The target is an alkylhydroperoxidase from Rhodobacterales. The site is a surface of helices and connecting loops, where hydrophobic patches lie among charged side chains, many of them acidic.

Target sequence: MSADEPEHSSAHTDVRPPLDGTSLDEAAVHARLGAIFPDGVPNIYRMMLRNPRVMAGLVAMKEYLAGGELTETERCLVALEVANYCECSYCIVALSHYSVHDLGVPDAVVDAAAKGELPGEARLDLVVGATRALLASRGKLGRAELASYQDRGLSFAQILEIIGVIGEYTVATFSANLDRTRIDPEYRLG

The starting design is a 65-residue minibinder: MSGRLRRKKREARRLLRALFREFGFSEELQADLMKAADRLFDSVGSRHETAEAFARAKLRRVYII

Folding the sequences together gives this model.
């Protein structure tokens, strides 16, 4: 196993999802998700595969946001805030599980976020607070309020990233709530 | 950073590059994700038992978070 993997595939295009270049058939999208989740594709994604175009778009958005300026912990807390705002227990439980097990986020921080409380760390509180303000106002932050976030170190580009996560997790939370998606047993055990 | 941890980081980076290429990520996205992975490794890399565990967790987070 070598770090010199072939580089013949050039998918260098900002507008195409990583699954593009193939047909949007359900089997191809399912195979990609299976490779990402070898121990089982999460129930929400199994359900969302009933519309492969929506699933592919969500995957693409996640991939581009993952390369952004917000840290993974920060994006996770934005997602948890959206999940609380939309009252999506599936997303709260899933996000809490992966935050602890994959990110090593302290239990107290995850617990606070899952209950819709502030994490208690200045930077994380800033990110969560901005998310709440964006959700409550539907993006209509006052000029002084916006300036205050930027003065405290949350750049306009980072605020746009927060909005991106809000959009992504609105799709996820609405879908799980609509379907009443059953929580995967793995998430309750740990 | 200890020599064992440095070797673990090198192996994790190699595994992540292979995974990112397998999934057809653009070179630009791979570079961005690798920068994020480097920062995460410096913070919590010692918590994962193996380089592969870290790399797999990082890949999963792209699609969960």
């Amino acid at each position: 196993m070598s770090a010199d993997e072939p580089e013949h595939s050039s998918a260098h295009t900002d507008v195409r999802p990583p699954l593009d270049g193939t047909s949007l058939d359900e089997a191809a999208v399912h195979a990609r998700l299976g490779a990402i989740f070898p121990d089982g594709v999460p129930n929400i994604y199994r359900m969302m595969l009933r519309n492969p175009r929506v699933m592919a778009g969500l995957v693409a958005m996640k991939e581009y946001l993952a390369g952004g300026e917000l840290t993974e912990t920060e994006r996770c807390l934005v997602a948890l805030e959206v999940a609380n705002y939309c009252e999506c227990s599936y997303c709260i439980v899933a996000l809490s599980h992966y935050s602890v097990h994959d990110l090593g986020v302290p239990d107290a921080v995850v617990d606070a976020a899952a209950k819709g409380e502030l994490p208690g760390e200045a930077r994380l509180d800033l990110v969560v607070g901005a998310t709440r303000a964006l959700l409550a106002s539907r993006g209509k932050l006052g000029r002084a309020e916006l300036a205050s976030y930027q003065d405290r170190g949350l750049s306009f580009a980072q605020i746009l990233e927060i909005i991106g996560v809000i959009g992504e997790y609105t799709v996820a939370t609405f879908s799980a709530n609509l379907d009443r998606t059953r929580i995967d047993p793995e998430y309750r055990l740990g | 950073m200890s020599g064992r941890l440095r070797r673990k980081k090198r192996e994790a980076r190699r595994l992540l590059r292979a995974l990112f290429r397998e999934f057809g990520f653009s070179e630009e996205l791979q570079a961005d994700l690798m920068k994020a992975a480097d920062r995460l490794f410096d913070s919590v890399g010692s918590r994962h038992e193996t380089a592969e565990a870290f790399a797999r967790a990082k890949l999963r987070r792209v699609y969960i978070i």

All structures and binding effects described here are computed, and none has been checked by experiment. Edits always refer to binder residues, and each variant is built from and compared with the incumbent, the best design so far.

Q: What does p.Phe23Val do in helix 1?

A: It is predicted to be tolerated, and the incumbent stays. Phe23 lies against target Arg32, Ala35 and Ile36, with a backbone hydrogen bond to that arginine. Valine offers less hydrophobic surface, but the variant cannot be placed reliably, so contacts do not explain the tie.

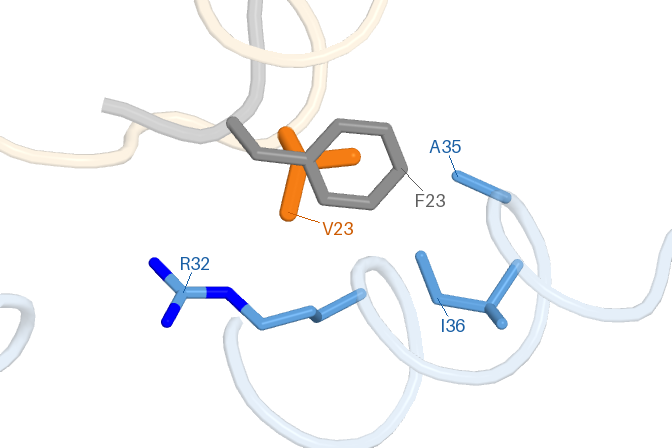
The p.Phe23Val edit, with the old side chain gray, the new one orange, and target Arg32, Ala35 and Ile36 blue. Dashes in these pictures mark polar contacts in a single prediction; the text goes by what most predictions agree on, which may be fewer bonds.

Q: How does p.Ala57Ile fare in helix 3?

A: It is predicted to diminish binding and is dropped. Ala57 sits against target Asp102, where a branched side chain may not fit. That is only an inference, since the variant's pose is uncertain.

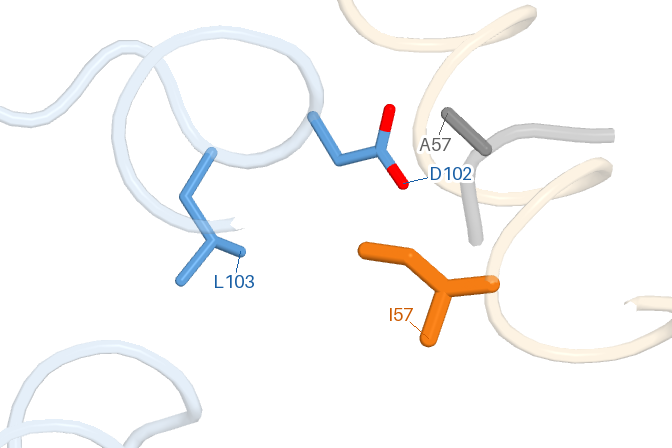
The p.Ala57Ile variant laid onto the incumbent's pose, beside target Asp102 and Leu103.

Q: What about reversing a charge in helix 1 with p.Arg21Glu?

A: The prediction is essentially unchanged, and the edit is not kept. Arg21 has no consistent partner and glutamate only grazes target His12, so this charge probably matters little.

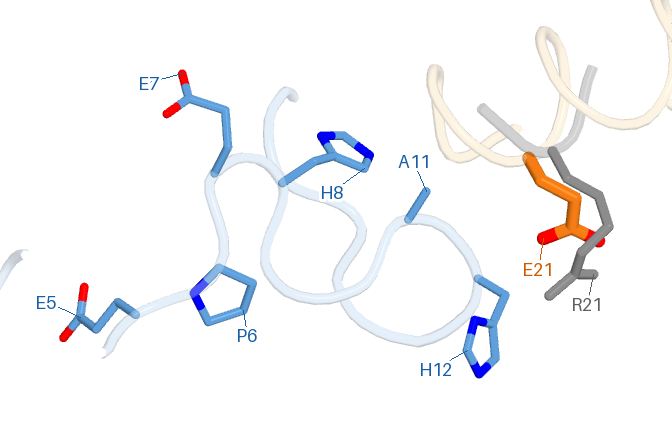
The p.Arg21Glu edit with target Glu5, Glu7, His8 and His12.

Q: And p.Arg21Glu together with p.Ile65Val at the C-terminus?

A: The pair comes out level with the incumbent, which remains. Glu21 finds no lasting contact. Ile65 touches target Arg75, Cys76 and Leu103, and the shorter valine keeps the first two, while binder Leu29 gains target Tyr64. The full reach of isoleucine seems unnecessary.

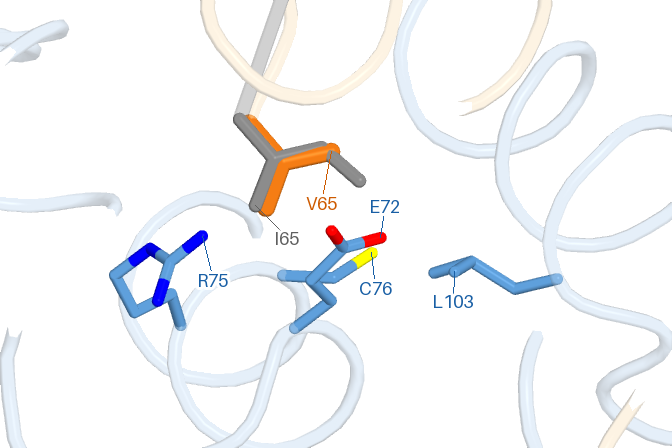
The p.Ile65Val edit with target Glu72, Arg75, Cys76 and Leu103.

Q: What follows from combining p.Asp32Arg in helix 2 with p.Ile65Thr?

A: The modelled interaction gets stronger, and both edits are carried forward. Binder Asp32 only rests against target Gly67, whereas arginine also hydrogen-bonds to its backbone. A positive charge may suit this acidic neighborhood, too.

The smaller, polar Thr65 loses target Leu103 and merely brushes Arg75, Cys76, Val165 and Tyr169. Binder Leu29 and Leu33 leave target Glu63 and Ala66, respectively, and binder Ile64 loses its backbone bond to target Lys62. Neither edit is tested alone, so neither can claim the gain.

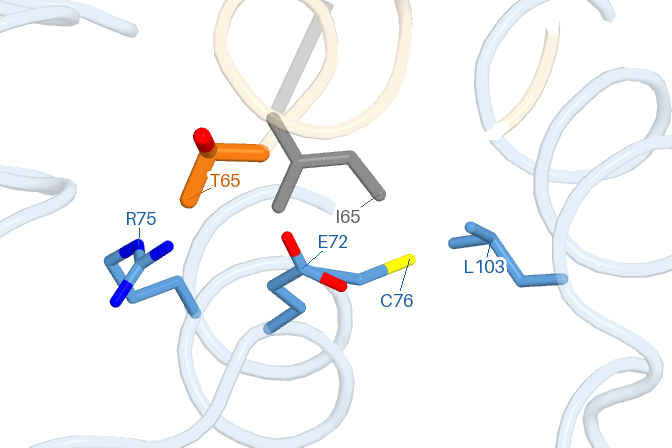
The p.Ile65Thr edit with target Glu72, Arg75, Cys76 and Leu103.

Q: What does p.Leu29Arg do in helix 2?

A: It is predicted to be severely damaging and is discarded. In the incumbent, Leu29 lies against target Ala66. A long, charged side chain plausibly suits that nonpolar contact poorly, though no dependable pose emerges to confirm it.

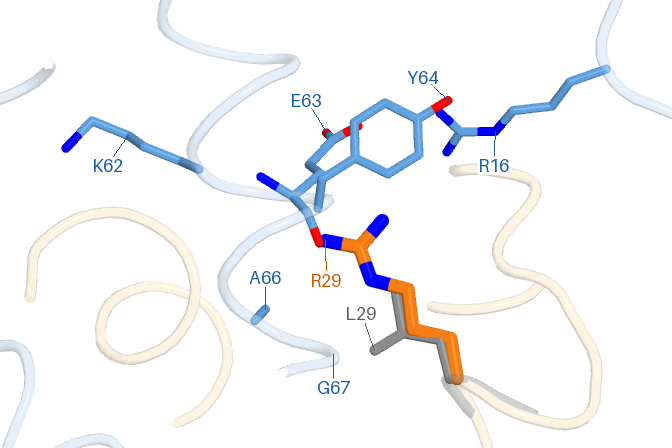
The p.Leu29Arg variant laid onto the incumbent's pose, near target Glu63, Tyr64 and Ala66.

Q: How does p.Arg61Ile in helix 3 compare?

A: It is about equal by the score, so the incumbent holds. Arg61 forms a salt bridge with target Glu72 and touches Leu103, while isoleucine meets target Tyr98 instead. The binder also sits differently, which makes the tie hard to assign to any one contact.

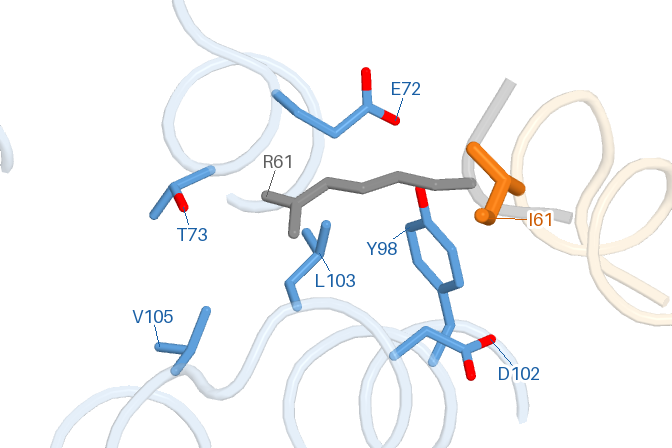
The p.Arg61Ile edit with target Glu72, Tyr98 and Leu103.

Q: What happens with p.Arg56Met and p.Leu59Pro, both in helix 3?

A: The variant comes out far behind in the prediction, and neither edit stays. Arg56 hydrogen-bonds to the backbone of target Ala35, and Leu59 lightly touches target Ala35 and Ile36. Methionine's side chain cannot donate that bond, and proline tends to break helices. Either could be responsible, and there is no trustworthy pose to inspect.

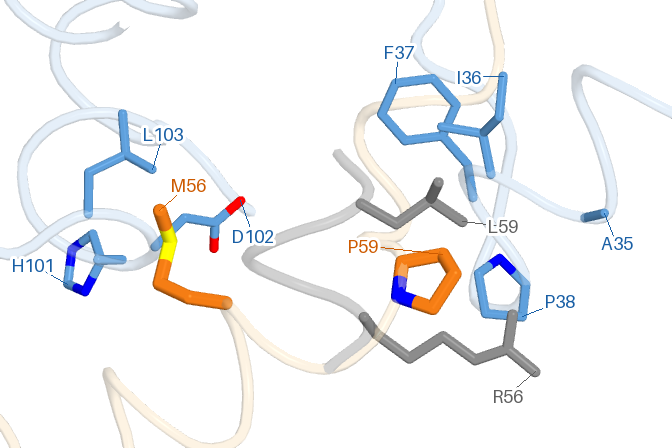
The p.Arg56Met and p.Leu59Pro variant laid onto the incumbent's pose, near target Ala35, Ile36 and Phe37.

Q: What is the effect of p.Arg61Ser?

A: It is predicted to boost binding greatly, and this variant becomes the incumbent. Serine gives up the salt bridge and only skims target Glu72 and Leu103. Meanwhile, binder Leu33 regains target Ala66, and binder His48 hydrogen-bonds to the backbone of target Asp102. Since isoleucine brings no gain here, removing arginine is not enough. A small, polar residue may let the surrounding interface settle better.

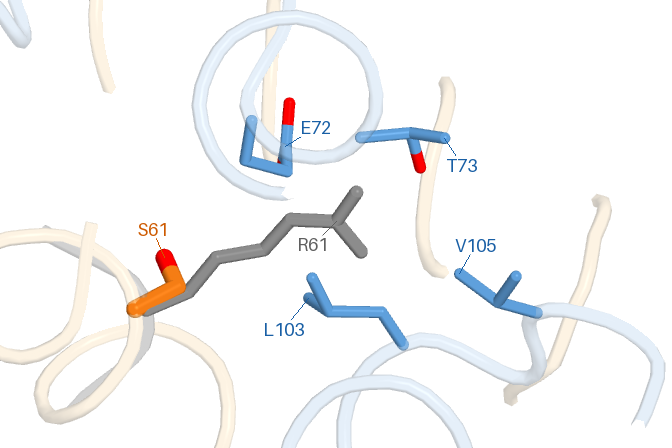
The p.Arg61Ser edit with target Glu72, Thr73, Leu103 and Val105.

Q: How does p.Leu40Tyr fare in helix 2?

A: It is inferior by the score and is set aside. Leucine's hydrophobic contact with target Leu103 gives way to a hydrogen bond with target Thr73. Binder Arg32 and Arg47 gain bonds to the target backbone and binder Leu29 meets target Ala66, but binder Leu33 and His48 lose their hold on target Ala66 and Asp102. The added hydrogen bonds apparently do not repay the lost packing.

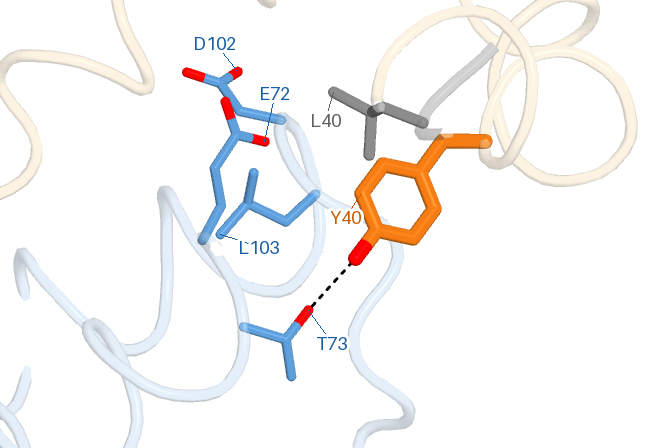
The p.Leu40Tyr edit with target Glu72, Thr73, Asp102 and Leu103.

Q: And p.Leu40Ala at the same position?

A: The modelled interaction gets weaker, so leucine stays. Alanine makes no stable target contact. Binder Leu29 gains target Ala66 and binder Ser61 bonds to target Glu72, but the binder's Leu33 contact and His48 hydrogen bond again disappear. With both larger and smaller replacements behind, leucine's fit against target Leu103 seems to matter.

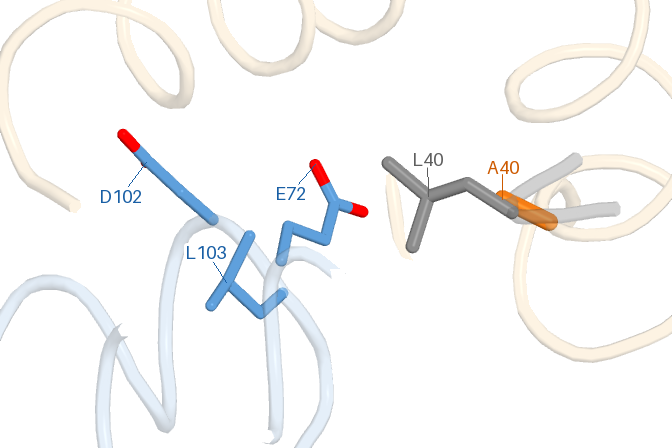
The p.Leu40Ala edit with target Glu72, Asp102 and Leu103.

Q: What does p.His48Phe do in the loop between helices 2 and 3?

A: It is predicted to be tolerated, without displacing the incumbent. Phenylalanine still lies against target Asp102 but lacks histidine's hydrogen bond to that residue's backbone. The bond therefore looks dispensable while a ring maintains the contact.

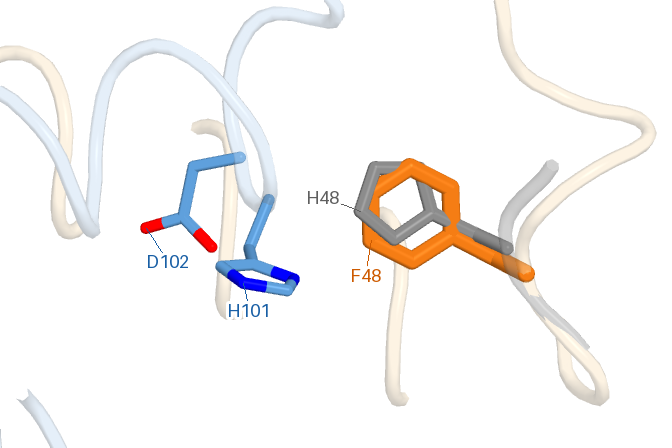
The p.His48Phe edit with target His101 and Asp102.

Q: What comes of p.Ala36His in helix 2?

A: It is predicted to be advantageous and joins the incumbent. Alanine hardly reaches target Glu72, whereas histidine hydrogen-bonds to the backbone of target Gly68. The longer polar side chain seems to bridge a gap to this loop. Binder Leu40 also gains packing against target Glu72, as does binder Leu59 against target Ile36.

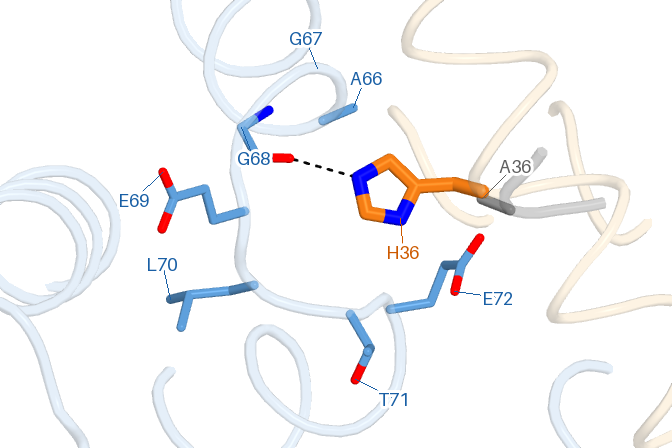
The p.Ala36His edit with target Gly67, Gly68, Glu69 and Glu72.

Q: How do p.Phe23His and p.Leu29Val perform together?

A: They are predicted to diminish binding sharply and are not kept. His23 retains target Ile36 but loses phenylalanine's contacts with target Arg32 and Ala35. Val29 loses leucine's contact with target Glu63, although binder Lys58 gains packing against target Glu72. Thinner coverage by hydrophobic side chains is a likely cause, but the edits' shares cannot be separated.

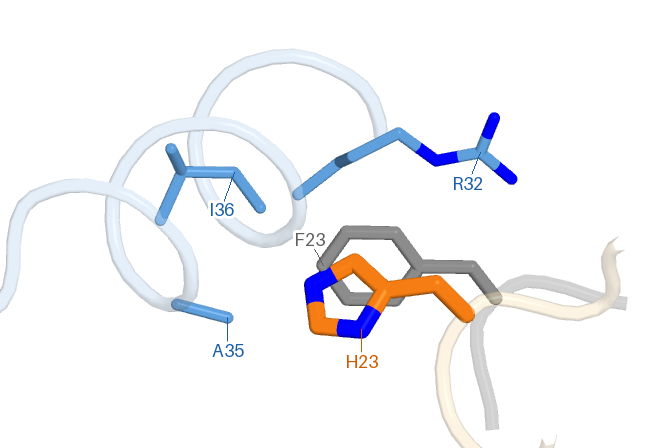
The p.Phe23His edit with target Arg32, Ala35 and Ile36.

Q: What about p.Leu29Met in helix 2 with p.Tyr63Asp in helix 3?

A: The variant is far inferior by the score, and the incumbent stands. Tyr63 nestles against target Ile36, Val59 and Glu63, hydrogen-bonds to that glutamate, and makes backbone bonds with target Tyr45 and Lys62. Aspartate makes only glancing contacts, Met29 shifts from target Glu63 to Ala60 and Tyr64, and the pose changes. Replacing a well-packed ring with a negative charge near glutamates could explain the loss, but methionine may contribute.

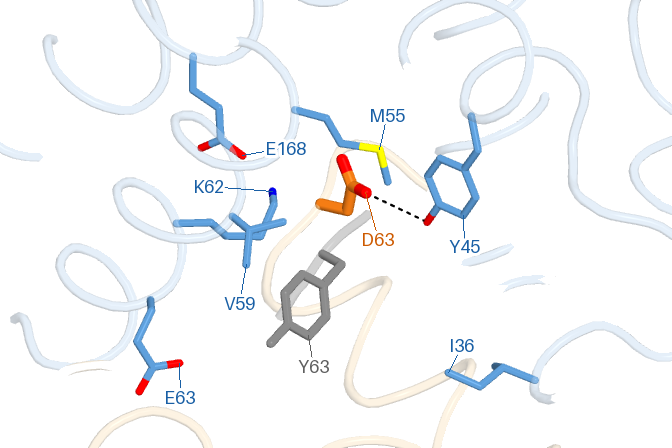
The p.Tyr63Asp edit with target Ile36, Tyr45, Val59, Lys62, Glu63 and Glu168.

The best design overall carries p.Asp32Arg, p.Ala36His, p.Arg61Ser and p.Ile65Thr. It comes out far ahead of the start in the prediction, with a confidently modelled interface.

Final sequence: MSGRLRRKKREARRLLRALFREFGFSEELQARLMKHADRLFDSVGSRHETAEAFARAKLRSVYIT

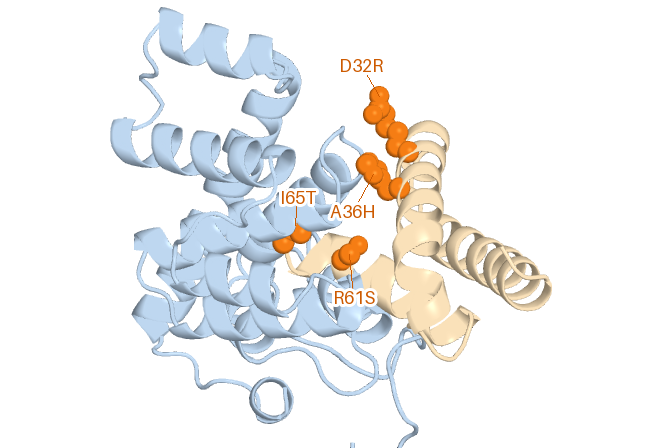
The whole final complex, with the target pale blue, the binder pale orange, and side chains that differ from the start as orange spheres.

Q: What does this target want from a binder?

A: The predictions favor hydrophobic packing combined with polar side chains that reach the target's loop backbone. In binder helix 2, that means leucines at 29 and 40, and histidine at 36 to bond with target Gly68. Binder Arg32 bonds with target Gly67, though it is favored only as tested, alongside Thr65.

In binder helix 3, small residues are preferred at 57 and 61, namely alanine and serine. Binder Tyr63 and Ile64 cover target Ile36, Phe37, Val59 and Tyr98, while binder Lys58 and Arg60 pair with target Glu72 and Asp102, although none of these is tested singly. Binder position 21 accepts either charge, and 48 accepts histidine or phenylalanine.

The predictions argue against arginine at binder position 29, isoleucine at 57, and tyrosine or alanine at 40. On the evidence of paired edits only, they also caution against proline in helix 3, histidine at 23 and aspartate at 63.